A binder for this site on the chemotaxis protein CheW from Oxynema faced a problem of mixed chemistry. Nonpolar side chains lay among charged groups and exposed backbone, spread over strands and loops, and a helical protein of 68 residues had to cover the former while accommodating the latter. The structures and binding outcomes described here all came from computational prediction, and none was measured.

Target sequence: MMLLLFRVGGEQYGIDCASVVEVIPRVNVSKIHQAPEFVAGSFNYRGTIVAVLDLAQLLQGTPTPVAYSSRTIVLEVESPSTRGRLLGAIAPKVTETWSVPKEARWVDRPIHLEQVPYLEQTILCDRGTVRPLRVDRLLCDPAIAALFDDSNR

Starting binder, the first incumbent: SVEERIKKMSKEEKEELIKRIFEKLDEFDEEMEKLPNWLEEMNNPDSPGWKIHAKLWRLLLIVVRALQ

Computed backbone of the complex, before any changes:
């Protein structure tokens, strides 16, 4: 497994590179009326309107800074009801990929912490801790899934 | 094709290429942020800055996919 790393403050997160369609600069987006704060907006991606999450806002409550190392990651999200759909993710410090070592230790989140279906595990290794963001579980969050609800078009 | 040439590279050569591409991205990021119009460049797909960024990332993703 190879992760595309990004950092929010001192925390390292990773997205499976297999879910990444493209990485482009941090783009300006159009606000979505009454969307949650972690939804940055939407933009025209190659003729398709794509919703964009701000991952720093989602994960730590702080907006992703305007910098060249802040990037828009175009993801393919997949579920039985949303097969082949695209989602944008603005993230800070997208500057490294990392091959997860076979000897790396995977630790589940303690049951006493807030349940976040897309952030279930931590990888312990020589580089410290890395938190994989499960793209396949983003739509388990109803607020994110609502961005793909055809009845609200 | 570029993808075919990358696929024939050894694992070590692919890993070194990824490292070099990220070094280029770091240098590019630093230089672009010095320019007074860098925010406009970052948001304009037709700008030279956007095109260089997109080309480097496209190459990076080709190498990453070939490492599977």
């Amino acid at each position: 497994m190879m992760l595309l790393l990004f950092r929010v403050g001192g925390e390292q997160y990773g997205i499976d590179c297999a879910s990444v369609v493209e990485v482009i600069p941090r783009v300006n987006v159009s606000k979505i009326h009454q969307a949650p704060e972690f939804v940055a907006g939407s933009f025209n991606y190659r003729g398709t309107i794509v919703a964009v999450l701000d991952l720093a806002q989602l994960l730590q409550g702080t907006p992703t800074p305007v910098a060249y190392s802040s990037r828009t990651i175009v993801l393919e999200v997949e579920s039985p009801s949303t097969r082949g759909r695209l989602l944008g993710a603005i993230a800070p410090k997208v500057t490294e990929t990392w091959s997860v070592p076979k000897e790396a230790r995977w630790v589940d989140r303690p049951i006493h912490l807030e349940q976040v279906p897309y952030l279930e595990q931590t990888i312990l290794c020589d580089r410290g801790t890395v938190r994989p963001l499960r793209v396949d579980r983003l739509l388990c969050d109803p607020a994110i899934a609502a961005l793909f609800d055809d009845s609200n078009r | 094709s570029v993808e075919e040439r990358i696929k024939k590279m050894s694992k070590e050569e692919k890993e070194e290429l990824i490292k070099r591409i990220f070094e280029k991205l770091d240098e590019f990021d630093e230089e672009m942020e010095k320019l007074p119009n860098w925010l406009e460049e970052m948001n304009n797909p037709d700008s030279p800055g956007w095109k260089i960024h997109a080309k480097l990332w496209r190459l990076l993703l080709i190498v990453v996919r070939a490492l599977q």

Each design made one substitution in the binder and was compared with the incumbent, the best design up to that point.

## Design 1: position 29

The bottom line on p.Asp29Asn was far poorer predicted binding. In the binder's second helix, Asp29 had rested against target Tyr68 and formed a salt bridge with target Arg71. Asparagine kept the tyrosine contact but lost the bridge. Since the two side chains are similar in size, the missing charge was the likely cause.

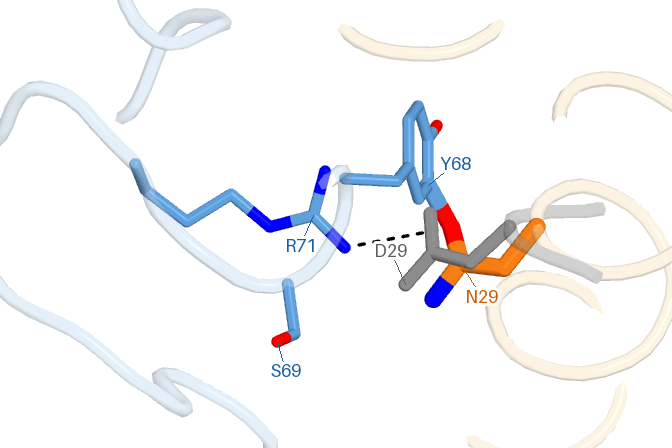
Substitution p.Asp29Asn beside target Tyr68, Ser69 and Arg71, with the old side chain gray, the new one orange and target residues blue. Here and below, any dashes link polar atoms that lie close in one sampled model; the description keeps to bonds found in a majority of the models.

## Design 2: position 53

The p.His53Gly variant drew a strongly detrimental computed verdict. From the fourth helix, histidine had touched target Ile24, Pro25 and Tyr68 and hydrogen-bonded to Arg71. Glycine made no lasting contact, and its flexibility may also have weakened the helix.

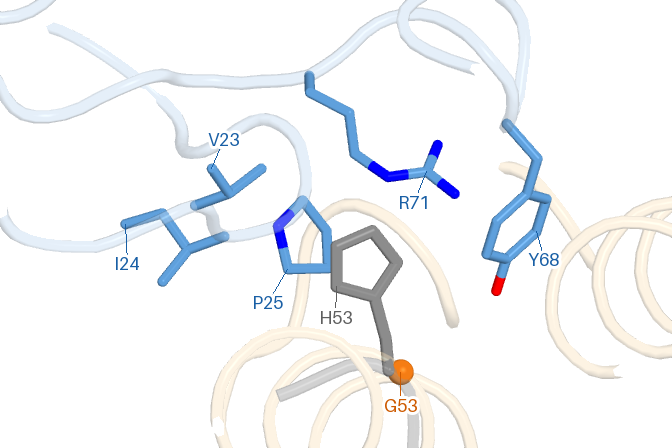
Substitution p.His53Gly with target Ile24, Pro25, Tyr68 and Arg71.

## Design 3: position 57

The p.Trp57Leu substitution amounted to a predicted upgrade and became the incumbent. Tryptophan, in the fourth helix, had reached target Leu4, Val23, Arg71 and Val94. Leucine kept Val23 and Arg71 and exchanged the others for Ile24 and Pro25. Contacts shifted elsewhere too, suggesting that the smaller hydrophobic group let the binder settle differently.

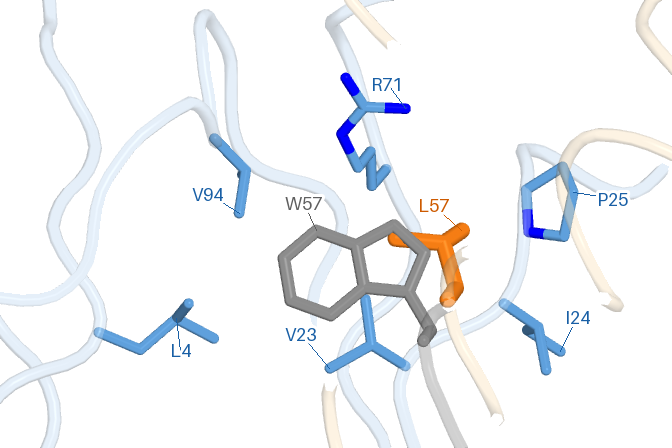
Substitution p.Trp57Leu with target Leu4, Val23, Ile24, Pro25, Arg71 and Val94.

## Design 4: position 61

After p.Leu61Arg, modelled affinity was about level with the incumbent's. One helical turn beyond position 57, leucine had lain against target Val20 and Glu22. Arginine kept Glu22 and hydrogen-bonded to the target's Val21 backbone, but binder Arg65 lost its own bond there, perhaps cancelling any benefit.

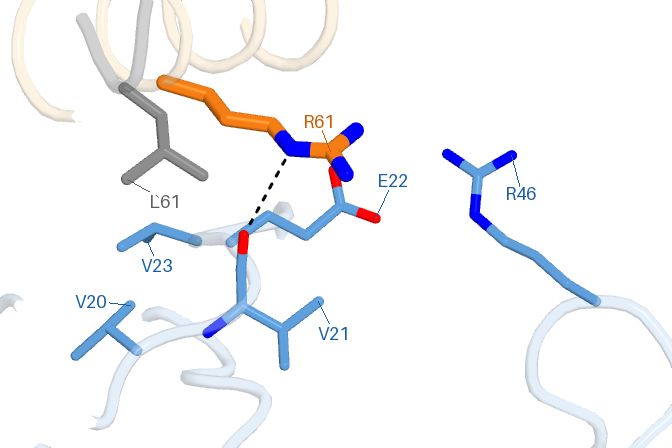
Substitution p.Leu61Arg with target Val20, Val21 and Glu22.

## Design 5: position 25

For p.Leu25Phe, the prediction came down to poorer binding. Leucine in the second helix had only grazed target Arg71, whereas phenylalanine pressed against it. The added contact did not explain the loss.

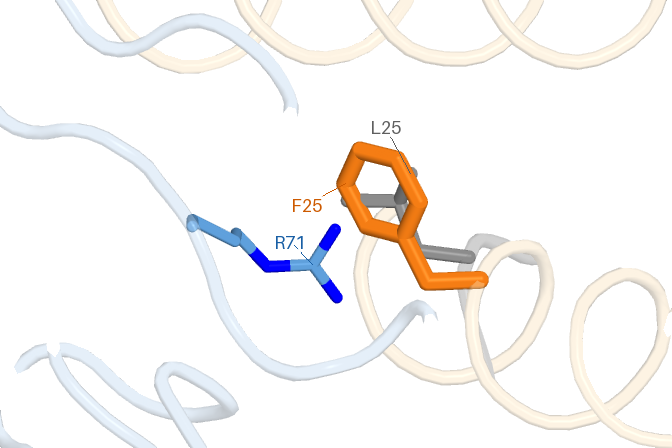
Substitution p.Leu25Phe with target Arg71.

## Design 6: position 57

The computed verdict on p.Leu57Gly was severely detrimental. The binder's hold on target Val23, Ile24, Pro25 and Arg71 from this position dwindled to a faint touch on Val23. Leucine's earlier advantage therefore seemed to reflect fit, since smaller size alone did not help.

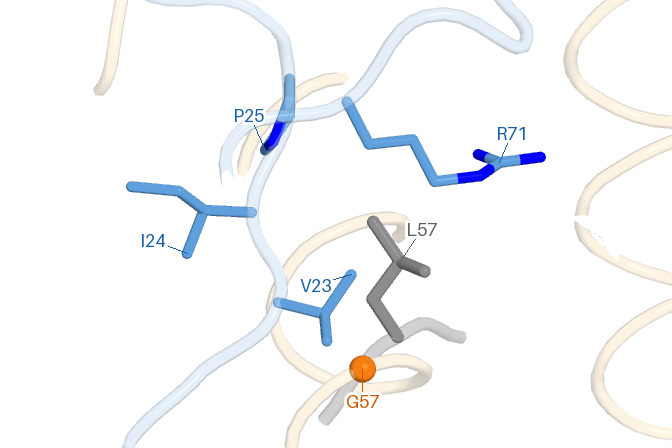
Substitution p.Leu57Gly with target Val23, Ile24, Pro25 and Arg71.

## Design 7: position 22

The p.Phe22Asp substitution represented a large predicted downgrade. From the second helix, the aromatic ring had covered target Thr95, Glu96 and Thr97; aspartate scarcely reached the first two. Lost packing was the probable cause, possibly compounded by a negative charge near Glu96.

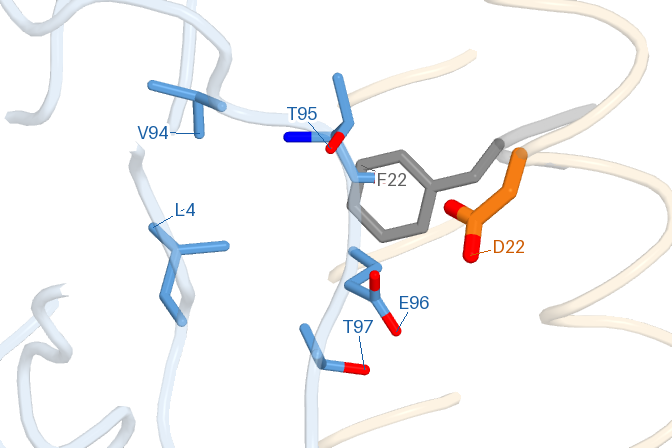
Substitution p.Phe22Asp with target Thr95, Glu96 and Thr97.

## Design 8: position 61

With p.Leu61Ile, the binder showed approximate parity with the incumbent in predicted affinity. Isoleucine retained target Glu22 and traded Val20 for Val23. One nonpolar contact apparently served as well as the other, and leucine stayed.

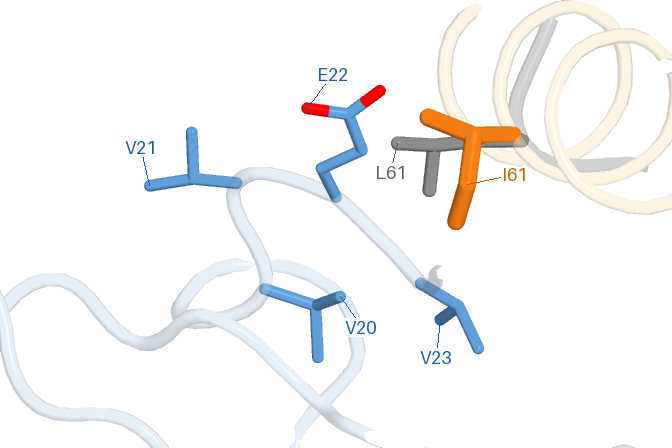
Substitution p.Leu61Ile with target Val20, Glu22 and Val23.

## Design 9: position 42

The upshot of p.Met42Val was improved predicted binding, and it joined Leu57 in the new incumbent. Methionine in the third helix had spanned target Arg26, Val66, Ala67 and Tyr68, while valine touched only Tyr68. However, binder Phe28 regained contact with Tyr68, Asp29 reached target Ser69, and Asn43 hydrogen-bonded to target Arg26. The compact side chain may have let these other residues seat better.

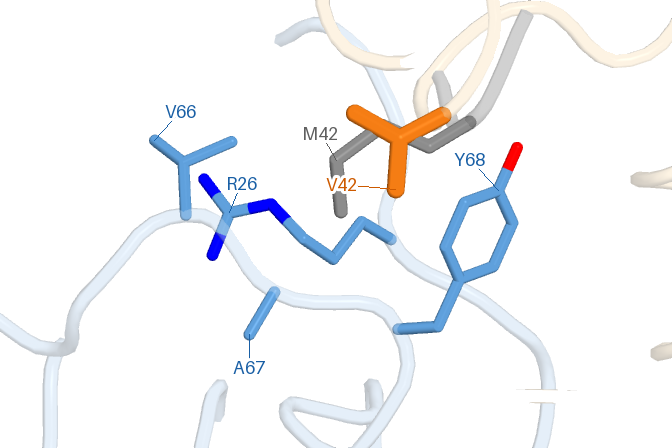
Substitution p.Met42Val with target Arg26, Val66, Ala67 and Tyr68.

## Design 10: position 28

The p.Phe28Met variant was judged inconsequential in the prediction. Phenylalanine in the second helix had leaned on target Tyr68, but methionine found no steady partner. Binder His53 also lost target Pro25 and Arg71, so these contacts appeared dispensable in this setting.

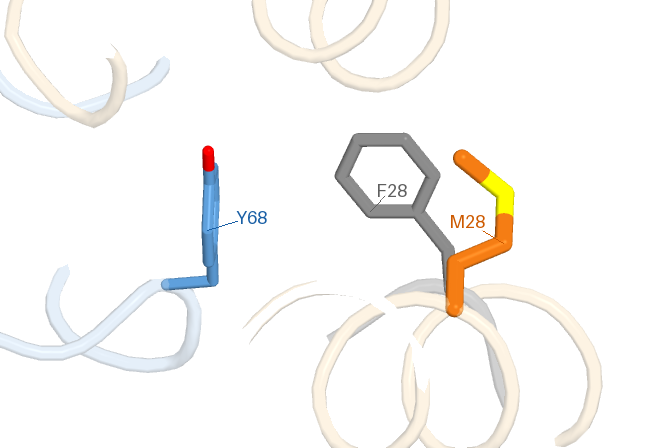
Substitution p.Phe28Met with target Tyr68.

## Design 11: position 38

The p.Trp38Tyr substitution counted as a predicted downgrade. Tryptophan in the third helix had extended across target Val66, Ala67 and Tyr68; tyrosine retained only the last. Binder Glu33 also lost its hydrogen bond to the Tyr68 backbone. The larger ring system may have helped hold this loop against the binder.

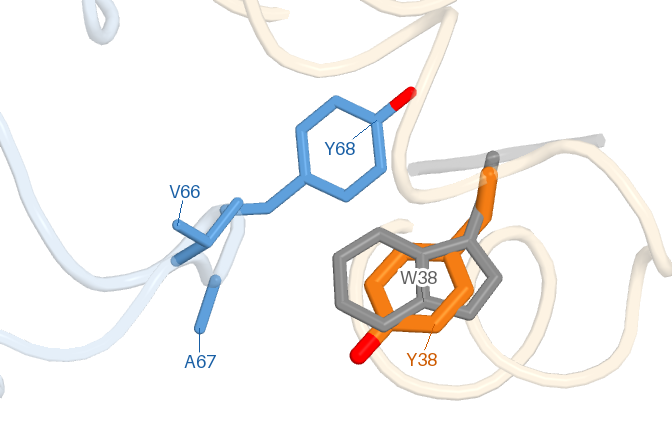
Substitution p.Trp38Tyr with target Val66, Ala67 and Tyr68.

## Design 12: position 28

After p.Phe28Glu, computed affinity roughly matched the incumbent's. Like methionine, glutamate gave up target Tyr68, and binder His53 again lost target Pro25 and Arg71. Tolerance of such different side chains suggested a peripheral position.

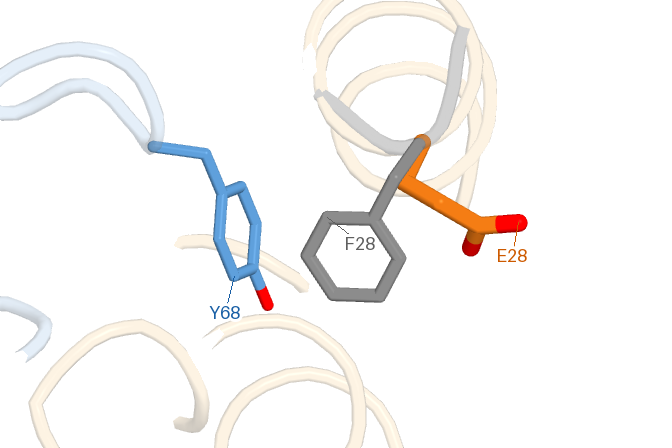
Substitution p.Phe28Glu with target Tyr68.

## Design 13: position 33

The net result of p.Glu33Asp was weaker predicted binding. Glutamate in the second helix had lain against target Tyr68 and hydrogen-bonded to its backbone. Aspartate, one methylene shorter, lost the bond and hardly met the residue. Charge without reach was apparently insufficient.

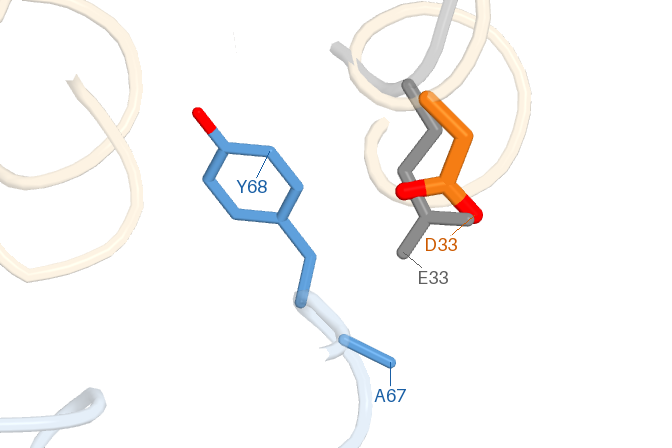
Substitution p.Glu33Asp with target Ala67 and Tyr68.

## Design 14: position 53

The modelled verdict on p.His53Glu was that it mattered little. Glutamate preserved histidine's packing against target Pro25 and Tyr68 and replaced the hydrogen bond to Arg71 with a salt bridge. Unlike glycine, it seemed to supply enough bulk and polarity, but histidine stayed.

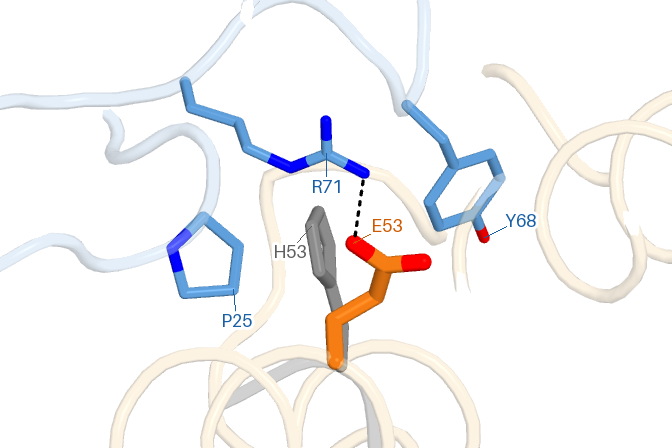
Substitution p.His53Glu with target Pro25, Tyr68 and Arg71.

## Design 15: position 41

The p.Glu41Asp substitution was best regarded as neutral for predicted binding. Both acids, placed in the third helix, merely brushed target Tyr68, so shortening the side chain presumably had little to disrupt.

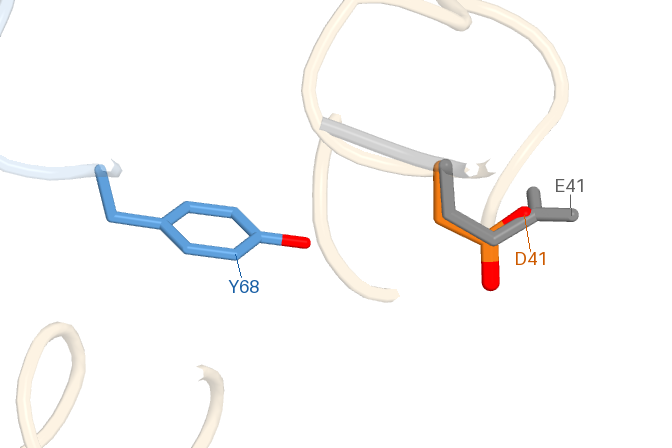
Substitution p.Glu41Asp with target Tyr68.

## Design 16: position 38

With p.Trp38Phe, expected affinity fell below the incumbent's. Phenylalanine still touched target Val66, Ala67 and Tyr68, so the contacts alone offered no explanation. Together with the tyrosine result, the loss suggested that tryptophan's broader surface mattered.

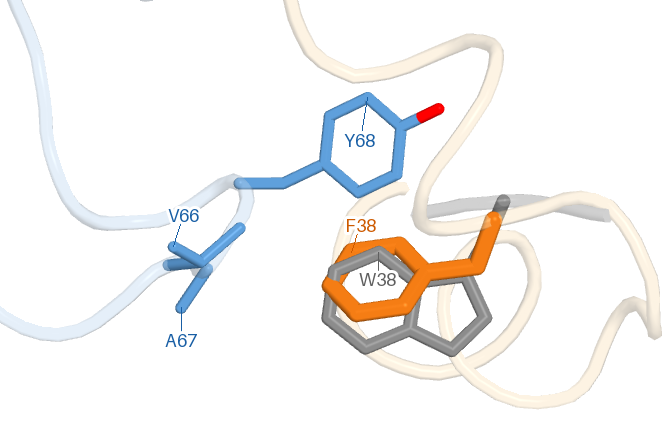
Substitution p.Trp38Phe with target Val66, Ala67 and Tyr68.

## Design 17: position 22

The bottom line on p.Phe22Ser was poorer computed binding. Serine hydrogen-bonded to the backbone of target Thr95 and kept Glu96, but lost Thr97. As with aspartate, a small polar group apparently could not replace the ring's packing.

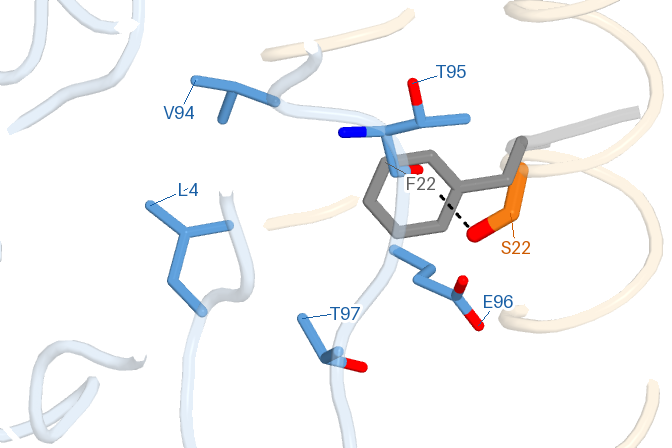
Substitution p.Phe22Ser with target Thr95, Glu96 and Thr97.

## Design 18: position 33

The p.Glu33Leu variant received a detrimental predicted verdict. Leucine kept glutamate's packing against target Tyr68 but could not hydrogen-bond to its backbone, and binder Trp38 lost target Ala67. Both replacements at this position had forfeited that bond, implicating it in both losses.

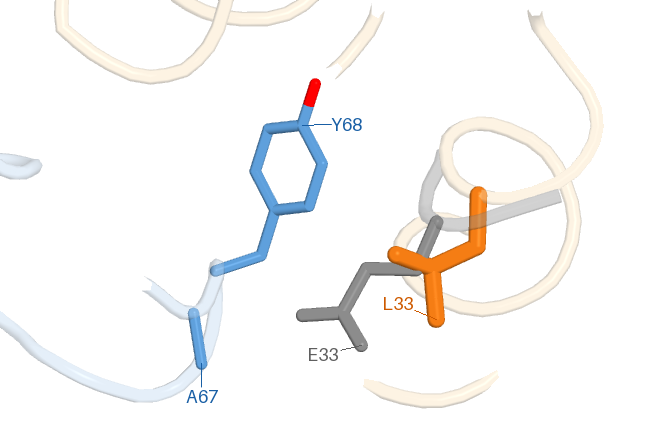
Substitution p.Glu33Leu with target Ala67 and Tyr68.

## What the site favored

The best design overall was design 9, carrying p.Trp57Leu and p.Met42Val. It was predicted to bind far better than the starting binder, with a confidently modelled interface.

Final sequence: SVEERIKKMSKEEKEELIKRIFEKLDEFDEEMEKLPNWLEEVNNPDSPGWKIHAKLLRLLLIVVRALQ

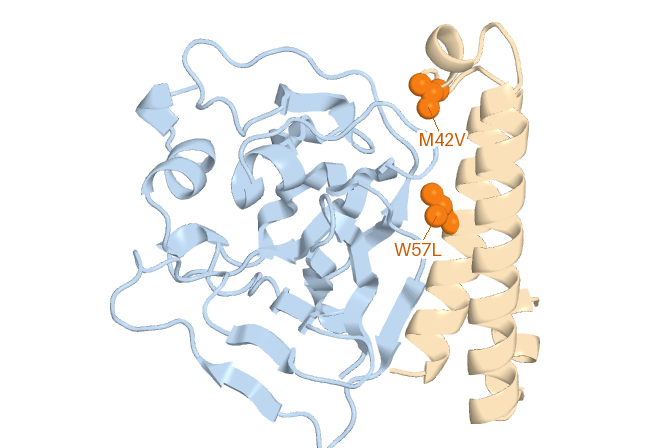
The final complex, with the target pale blue, the binder pale orange and side chains that differ from the start shown as orange spheres.

Around target Tyr68 and Arg71, the predictions favored precise polar chemistry: a negative charge at binder position 29 to pair with Arg71, and a hydrogen-bond acceptor with glutamate's reach at 33 for the Tyr68 backbone. Position 53 accepted histidine or glutamate, each able to pack and engage Arg71.

For packing, they favored broad aromatic groups at two binder positions, Phe22 over target Thr95 to Thr97 and Trp38 over Val66 to Tyr68. Elsewhere, moderate aliphatic groups did better than larger residues: Leu57 against target Val23 to Pro25, and Val42 beside Tyr68. Binder positions 28, 41 and 61 tolerated the changes tried, without gain.

The changes to avoid, by these predictions, were glycine at 53 or 57, small polar residues at 22, single rings at 38, phenylalanine at 25, loss of the charge at 29, and a shorter or nonpolar side chain at 33.